# Antibody substitutions against an Alicyclobacillus FeS cluster biogenesis domain-containing protein

Target sequence: MMMMLLTERCSHQLSKVQLAKDSYIRLSAEYEGGGCGCSVAVQMKVDERISEDECSVANGISFLMDKHSQAVLGDSVFELDFKDHLGYVLKTPNETLAYGIRLEQ

Starting antibody Fv, numbered sequentially along each chain: VH: EVQLVESGGGLVQPGGSLRLSCAASGYISRRSSINWVRQAPGKGLEWVGDILLNAGFTNYNQNFKDRFTISRDKSKNTAYLQMNSLRAEDTAVYYCARTGGPTPDIEFELYWGQGTLVTVSS VL: DIQMTQSPSSLSASVGDRVTITCRASESISSNEINKLNWFQQKPGKAPKLLIYSASTLLSGVPSRFSGSGSGTDFTLTISSLQPEDFATYYCHQSKSKTGAFGQGTKVEIK

Computed backbone of the complex, before any changes:
Amino acid sequence: MMMMLLTERCSHQLSKVQLAKDSYIRLSAEYEGGGCGCSVAVQMKVDERISEDECSVANGISFLMDKHSQAVLGDSVFELDFKDHLGYVLKTPNETLAYGIRLEQ
Amino acid sequence: EVQLVESGGGLVQPGGSLRLSCAASGYISRRSSINWVRQAPGKGLEWVGDILLNAGFTNYNQNFKDRFTISRDKSKNTAYLQMNSLRAEDTAVYYCARTGGPTPDIEFELYWGQGTLVTVSS
Amino acid sequence: DIQMTQSPSSLSASVGDRVTITCRASESISSNEINKLNWFQQKPGKAPKLLIYSASTLLSGVPSRFSGSGSGTDFTLTISSLQPEDFATYYCHQSKSKTGAFGQGTKVEIK
């Protein structure tokens, strides 16, 4: 179960992106492993919804996560932030899950 | 503080099997993984594979994927390395290593266990 | 698979010397503009210890005489003034792919 929240910084950054009508932003997660650094990679991409997607709306923007990514990240309230030196940052209340995320169109 | 304790090493004959355990203590995050790394006597480090403790996804060094299996018991915060069809060249100290937990500044530490010796010999 | 090649395999040096160790990846190990290259130190009978991650970022508590540089496929670990506790074996490690994770190591010995 996914719930997305956006910080003011993130909302501002996303407002600069022209999204086509009925567009969604997909969060994709993969387990990379391999020692030091983040074990999980997260990507953001403009995409179409499929029937198995979890969907959450935040500030009028629809976010998707497929079953695989849900298994990697687990259920949570997710907060999407943006920082000039890090790009998009995905967090939960307890930890930062990923940083350096770029929105791909 | 994170601690890792390997166990299950010992002497085994060629063709035999052995299961190593890596018991982890401390905070378990969605990003926590256990890596298996081995070092043959007088040789360098060789990554064997890893597992994401929460979800159970695994990665393997291709050289081992047909003989070694990594698994976990999430309730015990323990990862396992099942080694089959063992050969003399598998003689090594086997380490487990855990990726550090989250930090406010996106810094990471890697915590290593003490290692457990596996000897494959007639 | 990504092959990691270190050079030299060993070296002899004196306290105070500048030591340079190189690591070459068979293909780029950058991901999202981050170089997935780490440096470890290992002393005999001990587990390895992380020194540098993301090619150039020193782990907290690592002395500033250690530095890392490079990008893409070619990376360097430098010890600016070798200390007695720095005599050890050094490994580069790539974390972009699942295999070929460590270089073969560079042993730094007292001259």
């Amino acid at each position: 179960m996914m719930m997305m929240l956006l910080t003011e910084r993130c909302s501002h950054q996303l407002s600069k992106v022209q999204l086509a009508k009925d567009s969604y932003i997909r969060l994709s997660a993969e387990y990379e492993g391999g020692g030091c650094g983040c074990s999980v990679a997260v990507q953001m991409k403009v995409d179409e919804r499929i029937s198995e997607d979890e969907c959450s709306v935040a500030n009028g923007i629809s976010f998707l996560m497929d079953k695989h990514s849900q298994a990697v990240l687990g259920d949570s309230v997710f907060e999407l932030d943006f920082k000039d030196h890090l790009g998009y940052v995905l967090k939960t209340p307890n930890e930062t899950l990923a940083y350096g995320i770029r929105l791909e169109q | 503080e994170v601690q890792l304790v390997e166990s299950g090493g010992g002497l085994v004959q060629p063709g035999g099997s052995l299961r190593l355990s890596c018991a982890a203590s401390g905070y378990i995050s969605r990003r926590s993984s256990i890596n298996w790394v081995r070092q043959a006597p007088g040789k360098g480090l060789e990554w064997v594979g890893d597992i994401l403790l929460n979800a159970g996804f695994t990665n393997y060094n291709q050289n081992f994927k047909d003989r070694f299996t990594i698994s976990r018991d999430k309730s015990k915060n323990t990862a396992y390395l099942q080694m089959n069809s063992l050969r003399a060249e598998d003689t090594a100290v086997y380490y487990c290593a855990r990726t550090g937990g989250p930090t406010p500044d996106i810094e990471f530490e890697l915590y290593w266990g003490q290692g457990t010796l596996v000897t494959v010999s007639s | 698979d990504i092959q990691m090649t270190q050079s030299p395999s060993s070296l002899s040096a004196s306290v105070g010397d500048r030591v340079t160790i190189t690591c070459r990846a068979s293909e780029s190990i950058s991901s999202n503009e981050i170089n997935k290259l780490n440096w470890f130190q290992q002393k005999p009978g001990k587990a390895p210890k992380l020194l540098i991650y993301s090619a150039s970022t020193l782990l907290s508590g690592v002395p500033s005489r250690f530095s890392g540089s490079g990008s893409g496929t070619d990376f360097t670990l430098t010890i600016s003034s070798l200390q007695p506790e720095d005599f050890a074996t050094y490994y580069c490690h790539q974390s972009k792919s699942k295999t070929g994770a460590f270089g073969q190591g560079t042993k730094v010995e007292i001259k």

All structures and effects on binding described here were computed, not measured.

## 1. Heavy-chain D50E

With D50E, predicted binding dropped relative to the starting design, which remained the current lead. In CDR-H2, D50 hydrogen-bonded to target Y31 and the G34 backbone. Glutamate kept those bonds and also reached target S39, but heavy-chain R31 lost its backbone bond to S39, and heavy-chain S33 and N59 lost contacts too. The longer side chain probably crowded its neighbors.

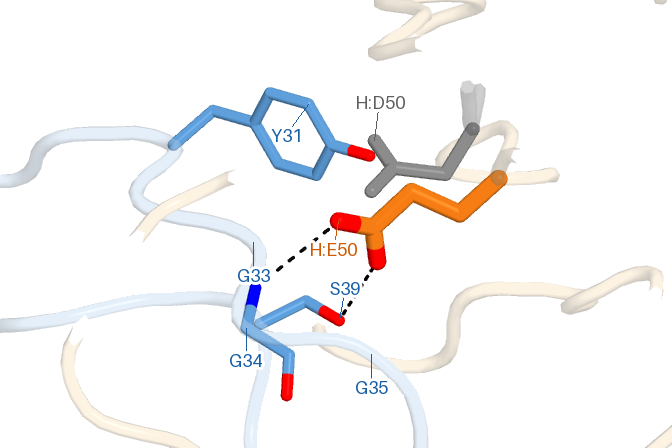
Heavy-chain D50E near target Y31, G34 and S39, with the old side chain gray, the new one orange and target residues blue. Throughout, dashed lines are the polar contacts of just the one model drawn; the text goes by what most predictions agree on, which may be fewer bonds.

## 2. Heavy-chain S29D/R31Y/L110R

For S29D/R31Y/L110R, the model expected binding to hold, and the current lead stayed. In CDR-H1, S29D replaced a hydrogen bond to target E95 with a nearby like charge, while Y31 packed against target V40, L73, E95 and L97, more broadly than arginine had. In CDR-H3, L110R gave up contact with target C36. Better hydrophobic packing may have offset the losses.

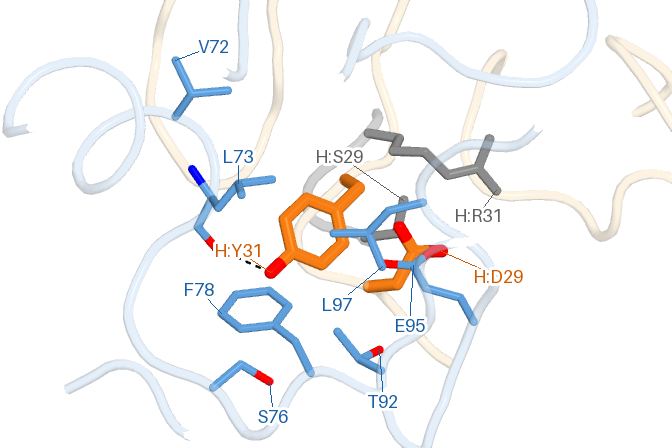
Heavy-chain R31Y and S29D near target L73, E95 and L97.

## 3. Heavy-chain S33N/N59P and light-chain S95T

In this variant, the modelled interaction weakened, and the substitutions were dropped. Heavy-chain S33 had hydrogen-bonded to target S39, and N59 to the target E32 backbone, both while resting against target Y31. Light-chain S95 had only grazed the target's glycine-rich loop. Asparagine needs more room than serine and proline cannot donate a hydrogen bond, but without a reliable pose the cause remained open.

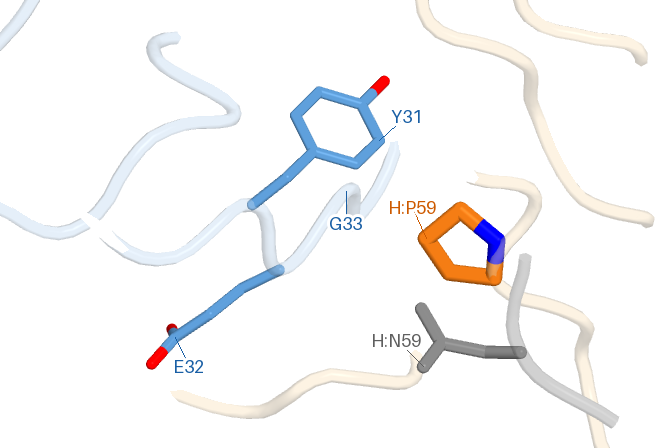
Heavy-chain N59P near target Y31, E32 and G33.

## 4. Heavy-chain R30K/R31L/F108L

R30K/R31L/F108L was predicted to benefit binding and became the current lead. In CDR-H1, K30 kept arginine's bond to the target L73 backbone, lost the one to D75, and packed against E95 and L97. L31 traded hydrogen bonds for packing on target V40, L73 and L97, a greasy patch that plausibly suited leucine. In CDR-H3, L108 lay against target C36 and G37, whereas phenylalanine had covered G37 and C38.

The pose also shifted: heavy-chain Y27 gained a hydrogen bond to target E95, and light-chain E33 lost its salt bridge to target R102. No single substitution could be credited.

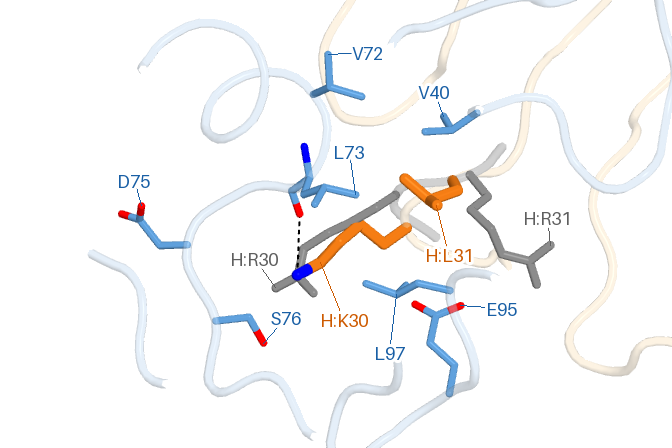
Heavy-chain R30K and R31L near target V40, L73, E95 and L97.

## 5. Heavy-chain L31D and light-chain S95T/G100D

With these substitutions, predicted binding fell sharply, so the current lead stayed. The complex could not be placed with confidence. Both CDR-L3 positions had been marginal contacts, while heavy-chain L31 had sat against target V40, L73 and L97. Putting a short carboxylate in that nonpolar patch was the likeliest problem, though it was not tested alone.

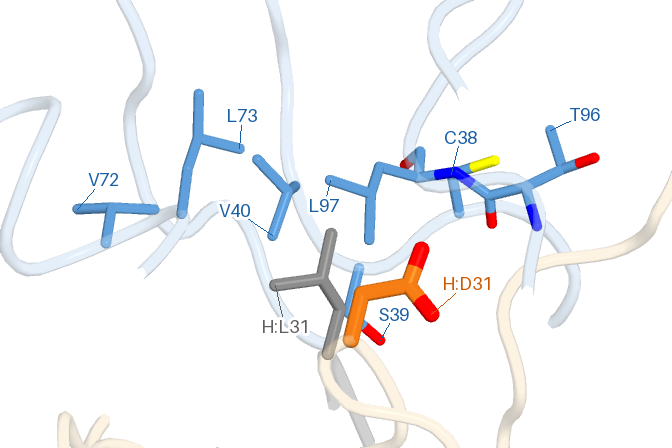
Heavy-chain L31D near target V40, L73 and L97.

## 6. Heavy-chain S33E/D50S/L52V

For S33E/D50S/L52V, the model expected a large loss of binding, and the variant was discarded. All three original residues had touched target Y31. S33 also bonded to target S39, D50 bonded to the G34 backbone, and L52 packed on V40. No dependable pose emerged, but enlarging one side chain and shortening the others probably spoiled the fit around the tyrosine.

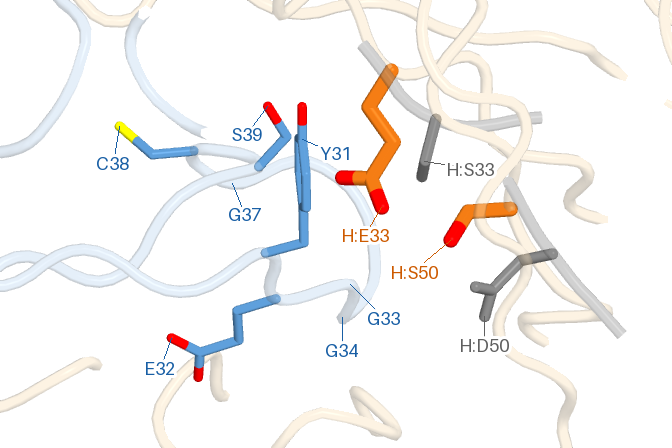
Heavy-chain S33E and D50S near target Y31, G34 and S39.

## 7. Heavy-chain F57W/N59S/T103V

In the F57W/N59S/T103V variant, the predicted interaction was greatly weakened, leaving the current lead in place. F57 in CDR-H2 had fitted between target Y31 and helix residues H68, A71 and V72, whereas N59 and T103 only brushed the target. The new pose was uncertain, but the bulkier ring at that well-packed position was the main suspect.

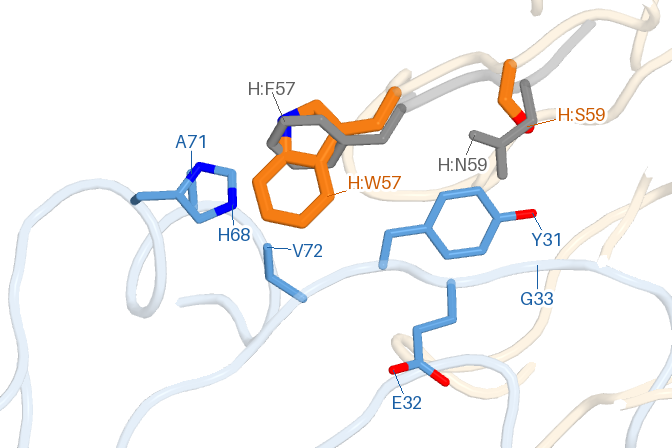
Heavy-chain F57W and N59S, laid onto the earlier design's pose, near target Y31, H68, A71 and V72.

## 8. Heavy-chain S33G

S33G was predicted to be detrimental and was not kept. Serine had packed on target Y31 and hydrogen-bonded to target S39, while glycine hardly reached either. This lone substitution suggested that the small hydroxyl side chain was doing useful work.

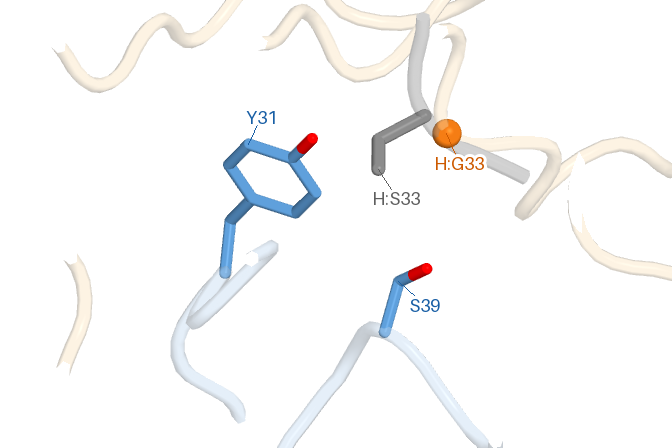
Heavy-chain S33G near target Y31 and S39.

## 9. Heavy-chain G100S/P104F/E107V

With G100S/P104F/E107V in CDR-H3, binding dropped in the model, and the current lead stayed. P104 had packed on target Y99, but phenylalanine lay against T96 instead. V107 lost glutamate's light touch on target G37 and C38, and position 100 made no stable contact either way. Heavy-chain P102 picked up target C38, so replacing a glycine and a proline may have reshaped the loop.

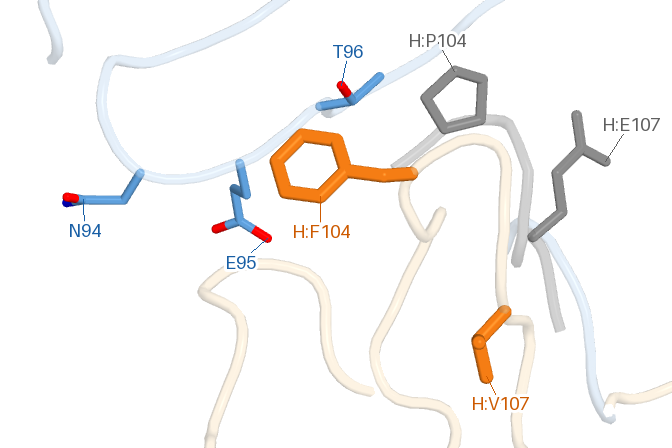
Heavy-chain P104F and E107V near target N94, E95 and T96, with the old binder laid onto the new pose.

## 10. Heavy-chain I51M/N59H/L108D

For I51M/N59H/L108D, the model expected little change in binding, and none was carried forward. Position 51 stayed peripheral to target Y31. H59 improved on asparagine's glancing contact, bonding to the target Y31 backbone and packing on Y31 and E32. D108 lost leucine's packing on target C36 and G37. The gain and loss may have cancelled, or neither mattered much.

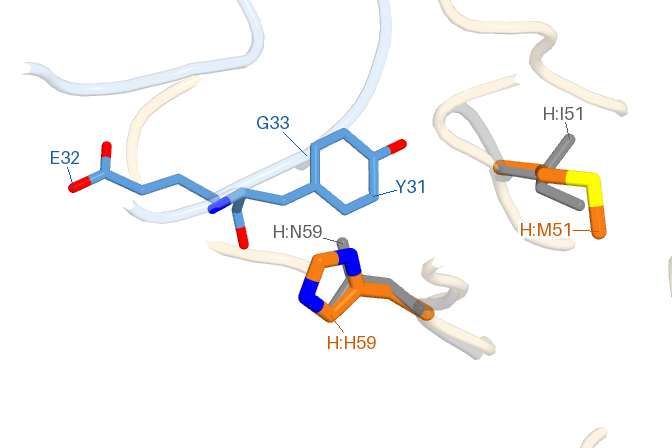
Heavy-chain N59H and I51M near target Y31, E32 and G33.

## 11. Heavy-chain Y27K/A55F/F57D

In the Y27K/A55F/F57D variant, the modelled interaction was much weaker, and it was set aside. No trustworthy pose was found. The substitutions removed the tyrosine that bonded to target E95, added bulk beside target A71 and V72, and put a charge where F57 had packed against the target helix. Any of these could have contributed.

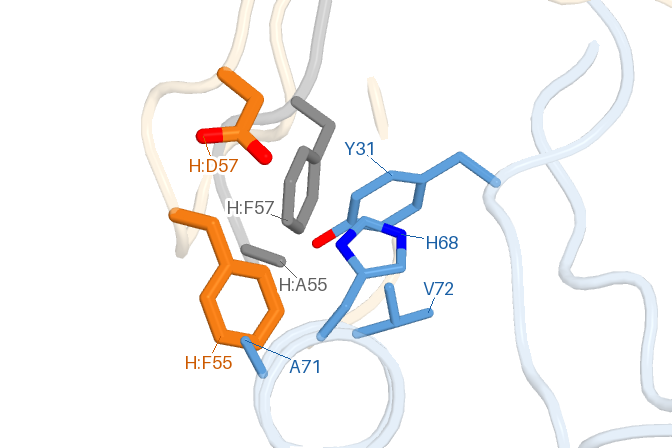
Heavy-chain F57D and A55F near target Y31, H68, A71 and V72.

## 12. Heavy-chain F57W

Applied alone, F57W was predicted to be highly detrimental and was rejected. Again the binder had no well-defined position, and this substitution was enough to account for the result of variant 7. The space among target Y31, H68, A71 and V72 apparently suited a phenyl ring but not the larger indole.

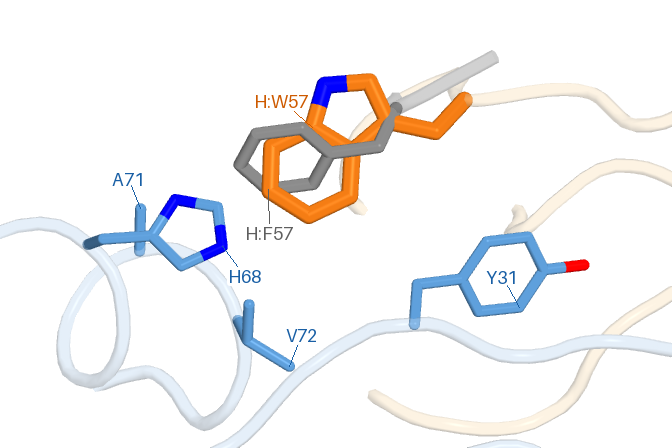
Heavy-chain F57W near target Y31, H68, A71 and V72.

## 13. Heavy-chain L110W

With L110W, predicted binding rose, making this the current lead. Leucine at this CDR-H3 position had only skimmed target G35, while tryptophan packed against it. Glycine leaves the backbone exposed, so a broad, flat ring can lie close.

Elsewhere, heavy-chain N35 gained packing on target G34, and heavy-chain S33 switched from packing on target Y31 to hydrogen-bonding with it. Heavy-chain L31 gained a backbone bond to target S39 but left L73. Tryptophan may therefore have helped seat the whole target loop.

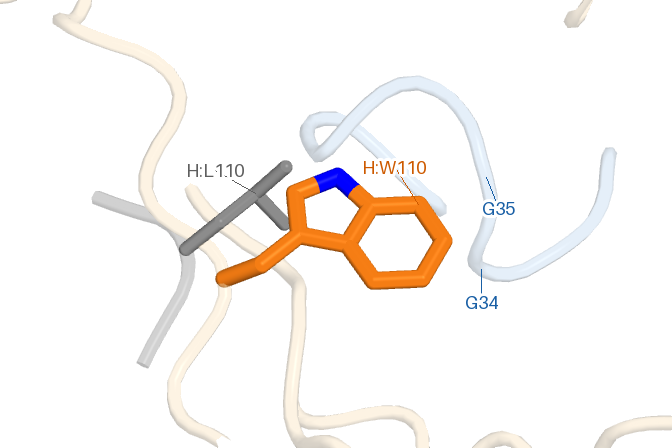
Heavy-chain L110W near target G34 and G35.

## 14. Heavy-chain K30R

For K30R, the model expected binding to hold, so lysine was retained. Arginine kept the bond to the target L73 backbone and the packing on L97. It added a bond to the D75 backbone but lost the residue's own backbone bond to target E95. Either long, basic side chain seemed adequate here.

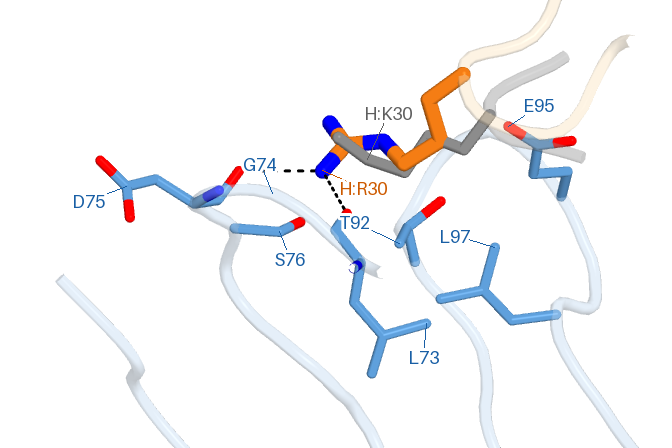
Heavy-chain K30R near target L73, D75, E95 and L97.

## 15. Heavy-chain N54R/I106T and light-chain S31K

In this variant, the predicted interaction was strengthened, and it became the current lead. Heavy-chain N54 and I106 had faintly touched target L73 and Y99, respectively, and their replacements made no lasting contact. Light-chain K31 in CDR-L1 just reached target E32, a favorable charge pairing but a tenuous one.

Heavy-chain Y27 and T103 gained packing on target N94 and Y99, while light-chain K98 lost a salt bridge to target E30. These contacts did not clearly explain the improvement.

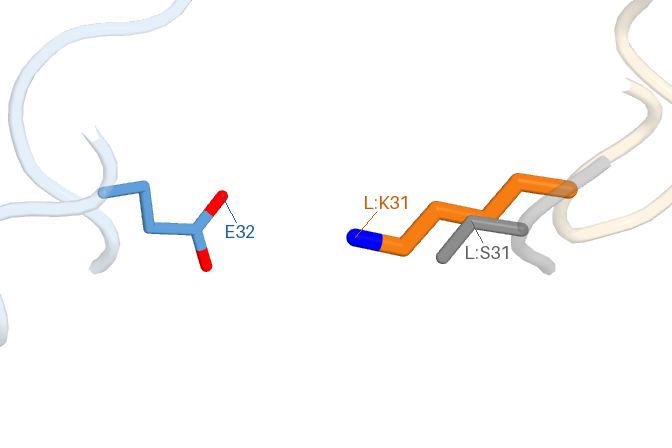
Light-chain S31K near target E32.

## 16. Heavy-chain L52S/P104V and light-chain G100T

This combination was predicted to harm binding severely and was not adopted. Heavy-chain S52 still touched target Y31 and added a backbone bond to it, but lost leucine's packing on V40. V104 still packed on target Y99, and light-chain position 100 stayed out of contact. Heavy-chain Y27 and D50 also lost packing. Shrinking L52 plausibly loosened the interface, though the other substitutions could have altered loop shape.

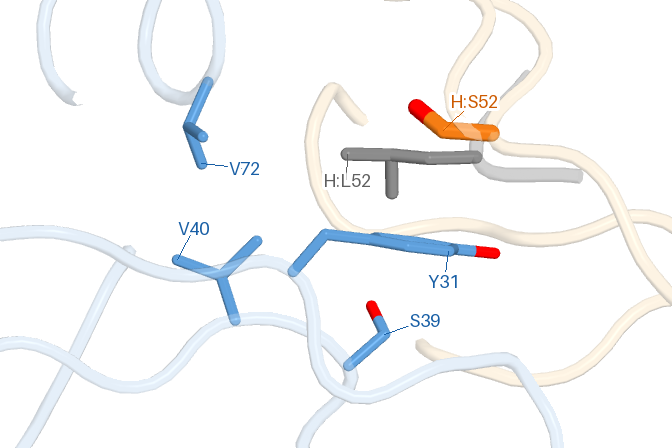
Heavy-chain L52S near target Y31 and V40.

## 17. Heavy-chain F57Y/T103I/E107S

With F57Y/T103I/E107S, predicted binding dropped steeply, and the current lead stayed. Y57 kept target Y31 and V72 but lost H68 and A71. In CDR-H3, I103 drew back from target Y99, and S107 lost glutamate's packing on G37 and C38. Heavy-chain Y27 also lost packing on target N94 and E95. The result fitted a tight space at position 57, but the hydroxyl could not be blamed alone.

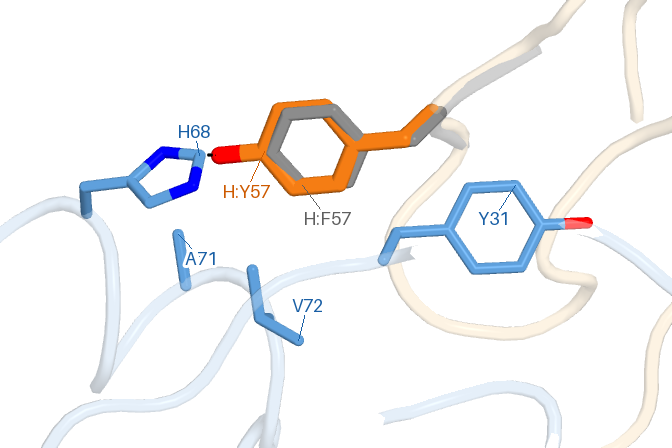
Heavy-chain F57Y near target Y31, H68, A71 and V72.

## 18. Heavy-chain K30N

For K30N, the model expected binding to fall a long way, and lysine was kept. Asparagine preserved only the backbone bond to target E95, losing the bond to the L73 backbone and the packing on L73 and L97. Heavy-chain Y27 and D50 lost packing as well. Since arginine had been tolerated, this position seemed to need reach, perhaps along with positive charge.

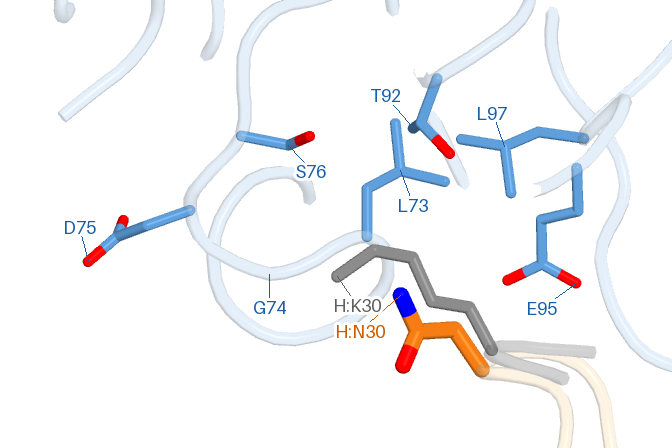
Heavy-chain K30N near target L73, E95 and L97.

## What the predictions favor

The best design was variant 15, carrying heavy-chain R30K/R31L/N54R/I106T/F108L/L110W and light-chain S31K. Its interface was modelled confidently, and its predicted binding was far better than the starting design's.

Final sequence: VH: EVQLVESGGGLVQPGGSLRLSCAASGYISKLSSINWVRQAPGKGLEWVGDILLRAGFTNYNQNFKDRFTISRDKSKNTAYLQMNSLRAEDTAVYYCARTGGPTPDTELEWYWGQGTLVTVSS VL: DIQMTQSPSSLSASVGDRVTITCRASESISKNEINKLNWFQQKPGKAPKLLIYSASTLLSGVPSRFSGSGSGTDFTLTISSLQPEDFATYYCHQSKSKTGAFGQGTKVEIK

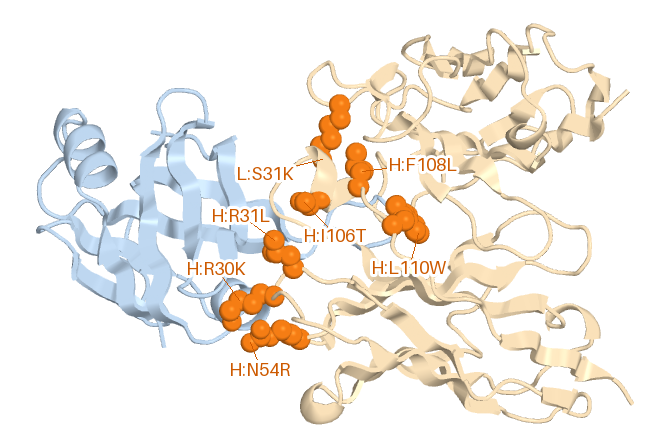
The final complex, with the target pale blue, the binder pale orange and side chains that differ from the start as orange spheres.

The heavy chain carried most of the predicted interface. Around target Y31, the predictions favored a close-fitting set of heavy-chain residues: phenylalanine at 57 against the helix, leucine at 52 reaching V40, and serine at 33 and aspartate at 50 for hydrogen bonds.

Near target L73 and L97, they favored lysine or arginine at heavy-chain 30, with leucine at 31 in the best design. Heavy-chain Y27 and S29 supplied hydrogen bonds to target E95. The target's glycine-rich loop suited polar partners for its backbone and tryptophan at heavy-chain 110, while heavy-chain T103 and P104 covered target Y99.

The clearest heavy-chain changes to avoid, each predicted to weaken binding alone, were F57W, K30N, D50E and S33G. Aspartate at heavy-chain 31 or 57 and smaller residues at 52 also looked unfavorable, although they were tested only in combinations.